Scientist: How does a binder grip a surface where exposed methionine and phenylalanine side chains lie among charged groups and loop backbone? That is the problem at this site on a low molecular weight protein arginine phosphatase from Clostridia.

The target sequence is: MDKELKILFVCTGNTCRSSMAEAIAKQKLKEMHLKPEELAKIKIMSAGTMAFPGCPASPKAAKVLKEKNIDLSGHKSQRISPEMLGEADYIFTMTIIQKQQVLFLNPAAEGKTYTLMEFAYPNSSMDLNIDDPFGGDEECYLKCAYQLEEAIVKVLERIIK

The starting design, an 80-residue minibinder, is: FPPFPEDDSPESREMRKAYKAYLRGMLPELEKMYREQLEEIIRDAENAKSEKDRKKVRKKIKLLGGLALWIEQVKEAIAA

Colleague: It has to cover the greasy groups without stranding the polar ones, using an opening loop and two helices. All structures and binding outcomes here are computed predictions, with no measurement behind them.

Scientist: The first step is Y19→M in binder helix 1. The tyrosine lies against target F52 and hydrogen-bonds to the backbone of target M50. Would this count as affinity maturation?

Colleague: No, it erodes predicted affinity. Methionine still meets F52 but has no hydroxyl for the hydrogen bond, which probably explains the loss. The starting design remains the current lead.

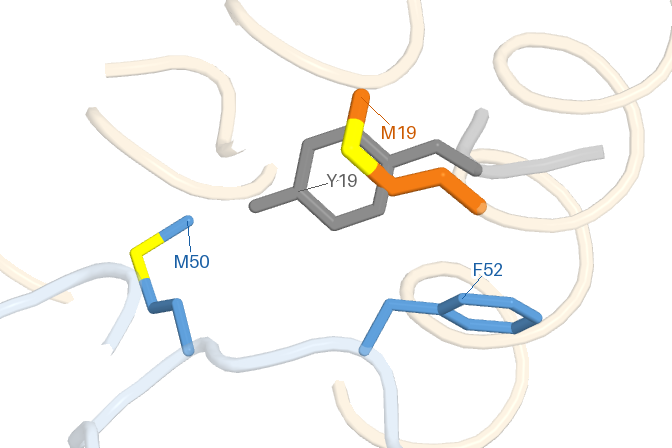
Y19→M beside target M50 and F52, with the old side chain gray, the new one orange and target residues blue. Each close-up shows one of several predicted models, with close polar atoms joined by dashes; the description keeps to bonds found in a majority of the models.

Scientist: Binder L67, in helix 2, rests against target F104. How does affinity respond to L67→A?

Colleague: Predicted affinity rises, and this becomes the current lead. Alanine still touches F104, while binder W70 gains target I80 and F104, and binder M33 gains target L105. The smaller side chain may let its neighbors settle closer.

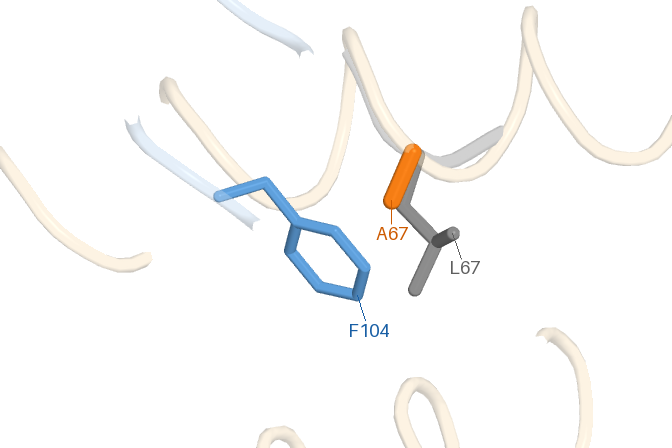
L67→A beside target F104.

Scientist: Next is Y22→R/Q37→G in helix 1. Binder Y22 touches target F52, P53 and R79, while Q37 touches target F104 and hydrogen-bonds to its backbone. Should this variant bind worse than the current lead?

Colleague: Yes, it is predicted to bind far worse. The arginine keeps F52 and P53 but brings positive charge close to R79, and glycine makes no lasting contact. Repulsion, a lost hydrogen bond and a floppier helix could all contribute.

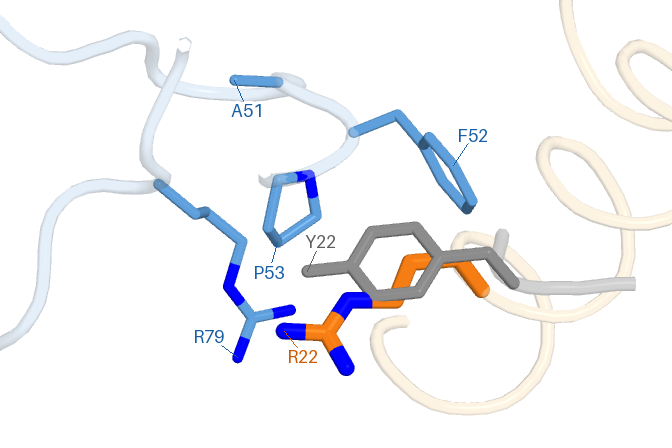
Y22→R among target A51, F52, P53 and R79.

Scientist: Binder W70, in helix 2, reaches target T49, M50, I80, Q101, F104 and L105, and hydrogen-bonds to the T49 backbone. Is W70→V bad news for binding?

Colleague: Yes, very bad news in the prediction. Valine retains only Q101, binder L23 and M26 lose target M50, and binder E29 loses its salt bridge to target R79. Valine seems too short to span the target's loops and helix as the indole ring does.

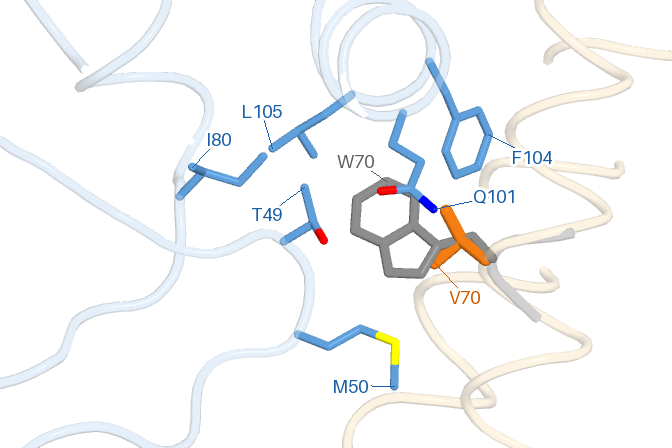
W70→V among target T49, M50, I80, Q101, F104 and L105.

Scientist: Binder Y34 in helix 1 only grazes target F104. Binder Q73 in helix 2 touches target M50 and hydrogen-bonds to target Q101. Should I expect Y34→E/Q73→W to leave binding intact, or change it?

Colleague: Expect a large change for the worse. Glutamate now sits against F104, and tryptophan trades the glutamine's partners for target I97, which binder L69 loses. A charge beside a greasy ring may be costly, as may the added bulk, but their effects cannot be separated.

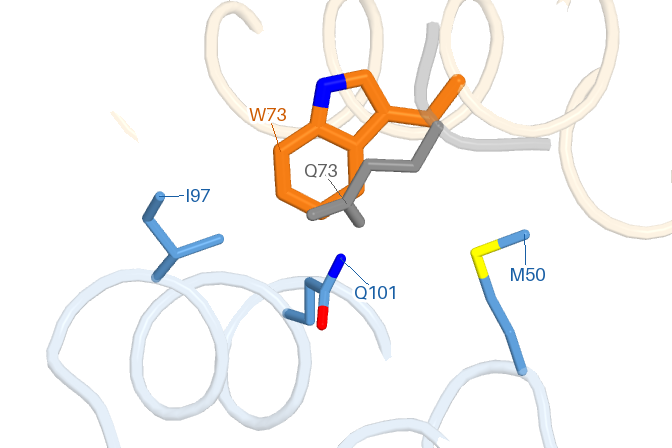
Q73→W with target M50, I97 and Q101.

Scientist: Y19→W/K59→N replaces the binder tyrosine that bonds to target M50, along with a helix 2 lysine that forms a salt bridge to target E110. Does that mature affinity?

Colleague: No, modelled affinity erodes. Tryptophan keeps the contact with target F52 but lacks the backbone bond, as methionine did, and asparagine finds no stable partner. Either missing polar interaction could be responsible.

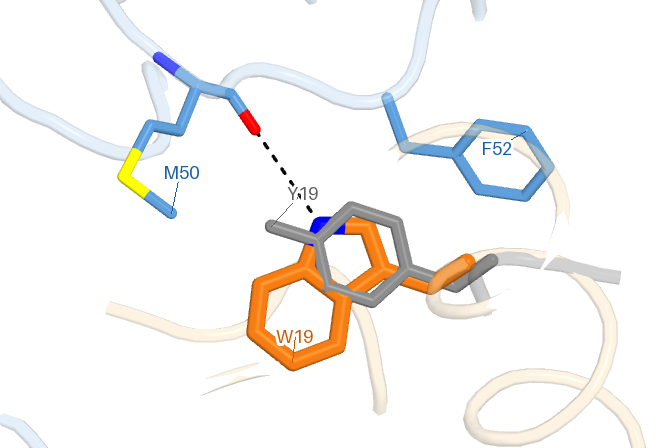
Y19→W beside target M50 and F52.

Scientist: W70→T puts a small polar residue where the binder's indole spans from target T49 to L105. Describe the change in affinity.

Colleague: Predicted affinity falls steeply. Threonine merely brushes target Q101 and F104. Since polar threonine and nonpolar valine both fare so poorly, the likely problem is the loss of the ring's size and reach.

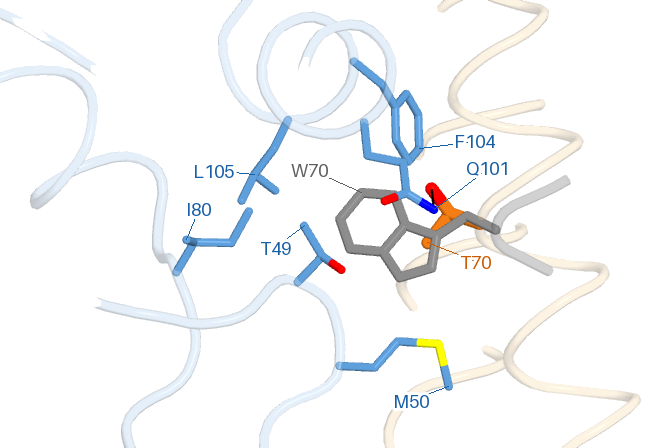
W70→T among target T49, M50, I80, Q101, F104 and L105.

Scientist: Binder F1, in the opening loop, touches target T12 and M50, and its backbone bonds to target D132. Binder M33, in helix 1, touches target F104 and L105. Should F1→Y/M33→F bind worse than the current lead?

Colleague: Yes, computed binding is worse. Binder F33 keeps both partners, but Y1 holds only T12, and binder P3 slips off target F52. That suggests a disturbed loop, though neither substitution is tested alone.

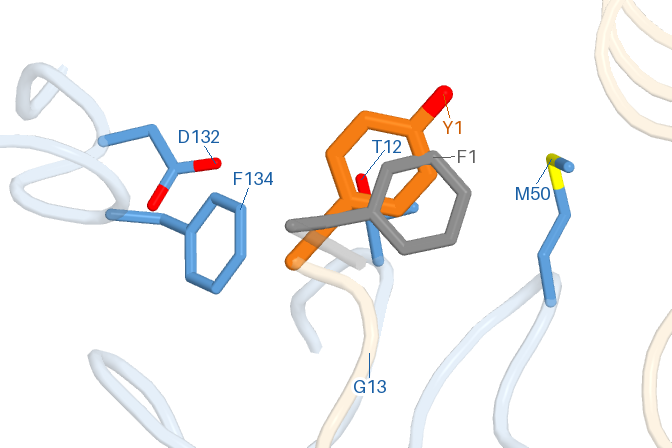
F1→Y near target T12, G13, M50, D132 and F134.

Scientist: M33→Y/V74→I changes that same methionine beside target F104 and L105, plus a helix 2 valine touching target M50. Is it bad news?

Colleague: No, the prediction is neither good nor bad, so the current lead stays. Both positions keep their partners, and tyrosine adds a hydrogen bond to the F104 backbone. Losses elsewhere, including the salt bridge from binder E29 to target R79, may offset that gain.

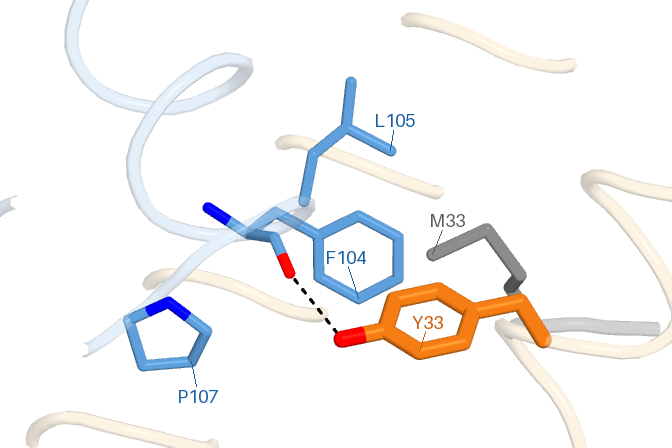
M33→Y beside target F104, L105 and P107.

Scientist: Q73→S shortens the binder glutamine that touches target M50 and bonds to target Q101. Does it leave binding intact, or change it?

Colleague: It leaves predicted binding about intact, and is not carried forward. Serine only skims M50 and drops the Q101 bond, while binder W70 loses its bond to target T49. Neither bond appears essential, so the trouble with Y34→E/Q73→W probably goes beyond losing glutamine.

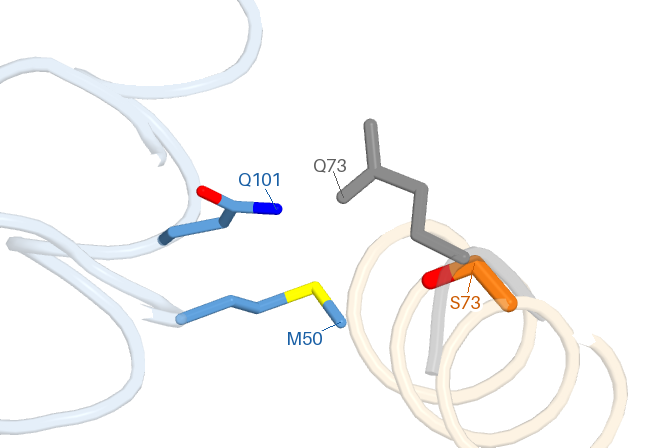
Q73→S with target M50 and Q101.

Scientist: In helix 1, binder M33 covers target F104 and L105, and Y34 lies at the fringe of F104. Would M33→Q/Y34→N be a maturing step?

Colleague: No, it wears down predicted affinity. Both amides contact F104, and glutamine bonds to its backbone, but no longer reaches L105. A new hydrogen bond may not repay the cost of stripping water from polar groups on this greasy patch.

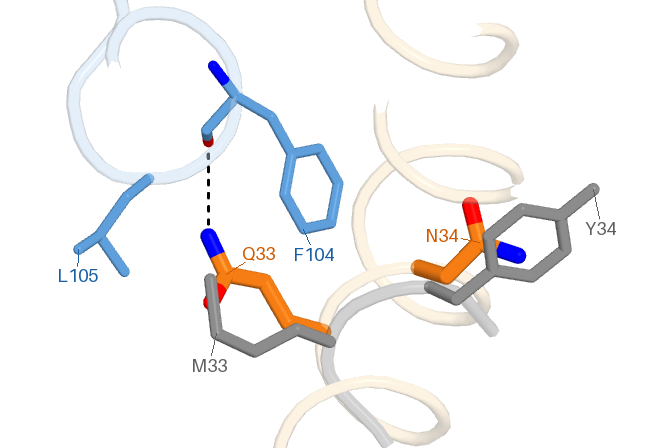
M33→Q/Y34→N beside target F104 and L105.

Scientist: Binder Y22 lies against target F52, P53 and R79. What happens to affinity with Y22→W?

Colleague: Predicted affinity falls. Tryptophan keeps those partners and adds target M50 and A51, yet binder L23 loses M50 and binder L69 loses target I97. The bigger ring may displace its neighbors, although the contacts do not settle the cause.

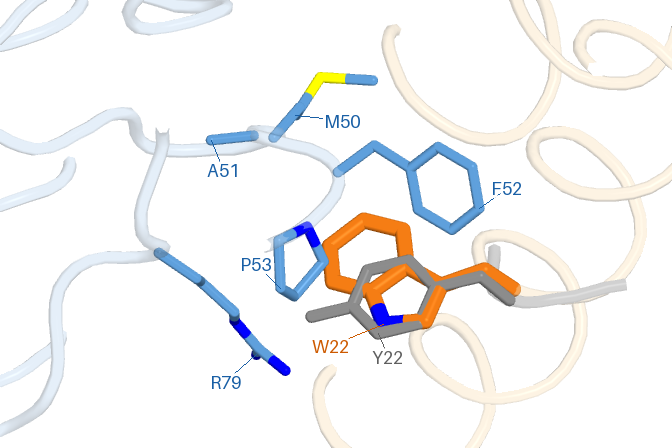
Y22→W among target M50, A51, F52, P53 and R79.

Scientist: Binder M26, in helix 1, touches target M50 and R79, and binder Q73 meets target M50 and Q101. Should M26→E/Q73→V bind worse than the current lead?

Colleague: Yes, it is expected to bind far worse. The variant cannot be placed reliably on the target, so there are no new contacts to interpret. Charge beside M50 or valine's poor fit in helices might matter, but both are guesses.

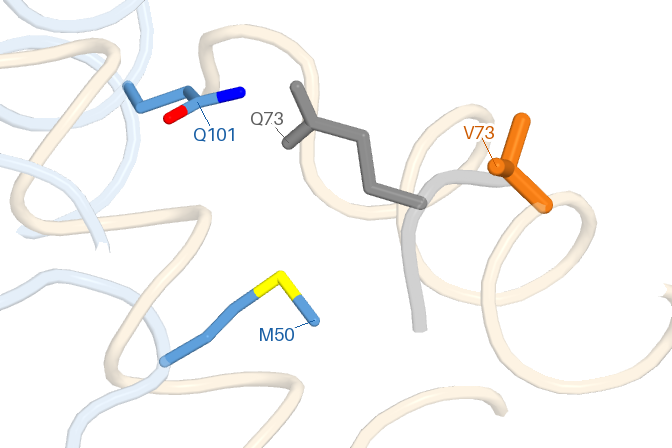
Q73→V near target M50 and Q101, with the variant laid onto the earlier design's pose.

Scientist: L23→M/M26→L swaps two helix 1 residues. Both touch target M50, and M26 also meets target R79. Is the swap bad news?

Colleague: Yes, bad news for modelled binding. Binder M23 hardly reaches M50, and L26 retains only R79. The composition is unchanged, so what probably matters is where each side chain's shape sits around M50.

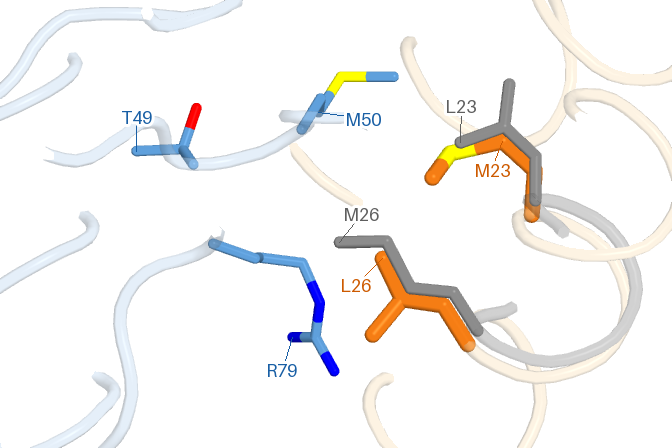
L23→M/M26→L near target T49, M50 and R79.

Scientist: Y22→T/G66→V replaces the binder ring against target F52, P53 and R79, and a helix 2 glycine just within reach of target Q100 and Q101. Should I expect binding to stay intact or change?

Colleague: Expect a change for the better, and both substitutions join A67 in the current lead. Threonine keeps F52 and hydrogen-bonds to R79 through side chain and backbone, while valine settles against Q100. The binder's opening loop gives up contacts with target D132 and F134. Better pairing with arginine, a filled gap, or both could explain the gain.

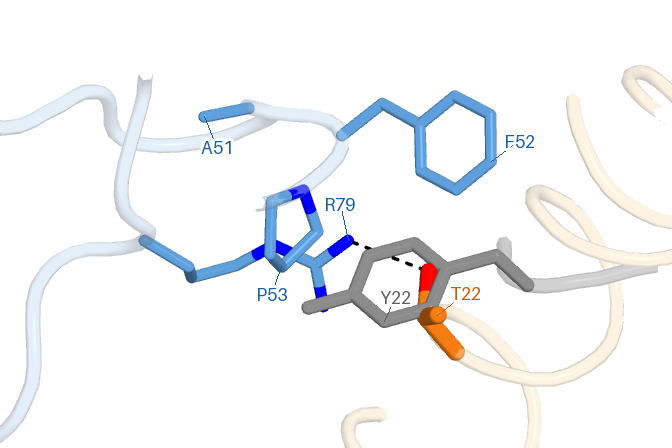
Y22→T among target A51, F52, P53 and R79.

Scientist: In the opening loop, binder F4 now touches target F52, while P5 has no consistent partner. Would F4→Y/P5→N mature affinity?

Colleague: No, predicted affinity stays about flat, and the current lead stands. Neither new residue holds the target steadily. Binder P2 regains target F134 as binder P3 loses target C55, suggesting that this stretch can trade contacts at little cost.

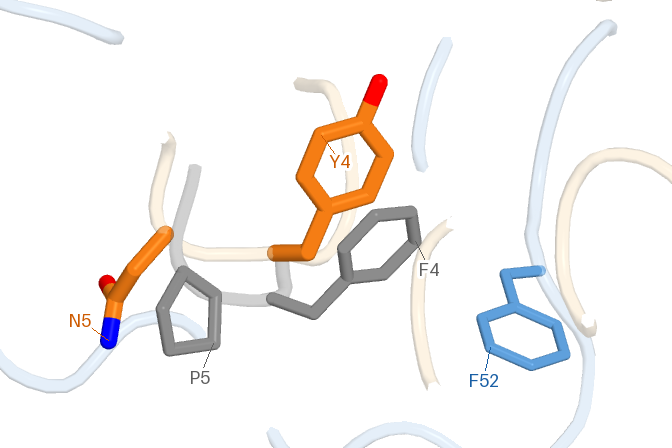
F4→Y/P5→N near target F52.

Scientist: Which design is best overall?

Colleague: The one carrying Y22→T/G66→V/L67→A. It is predicted to bind far better than the start, with a confidently modelled interface.

Its sequence is: FPPFPEDDSPESREMRKAYKATLRGMLPELEKMYREQLEEIIRDAENAKSEKDRKKVRKKIKLLGVAALWIEQVKEAIAA

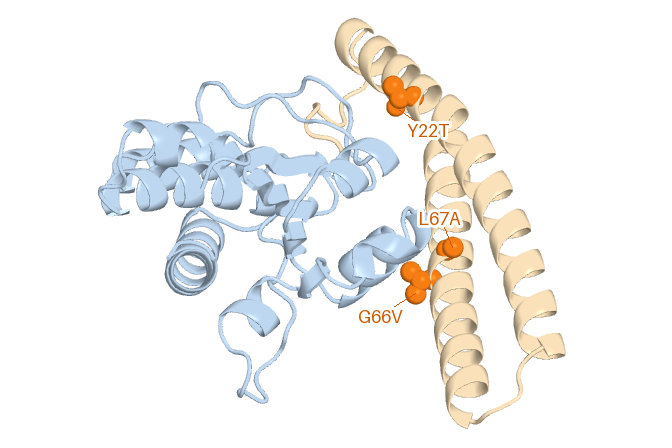
The whole final complex, with the target pale blue, the binder pale orange and side chains that differ from the start as orange spheres.

Scientist: What does this target want from a binder?

Colleague: The predictions favor a large aromatic anchor at binder position 70, where tryptophan links target T49 to Q101, F104 and L105. Nearby, they prefer a small alanine to leucine at 67. At binder 19 they favor tyrosine, which both covers target F52 and bonds to the M50 backbone. Threonine at 22, bonding to target R79, and valine at 66, against target Q100, are favored as a pair.

Evidence from combined substitutions is less certain, but supports keeping binder F1, L23, M26, Q37 and K59, with methionine or possibly tyrosine at 33 over target F104 and L105. Binder positions 4 and 5 show some tolerance, and 73 accepts serine.

The predictions argue against shrinking binder W70, losing the hydroxyl at 19, or enlarging 22 to tryptophan. More tentatively, they disfavor positive charge beside target R79, acids or small amides at binder 33 and 34, and combinations that put glutamate at 26 or tryptophan or valine at 73.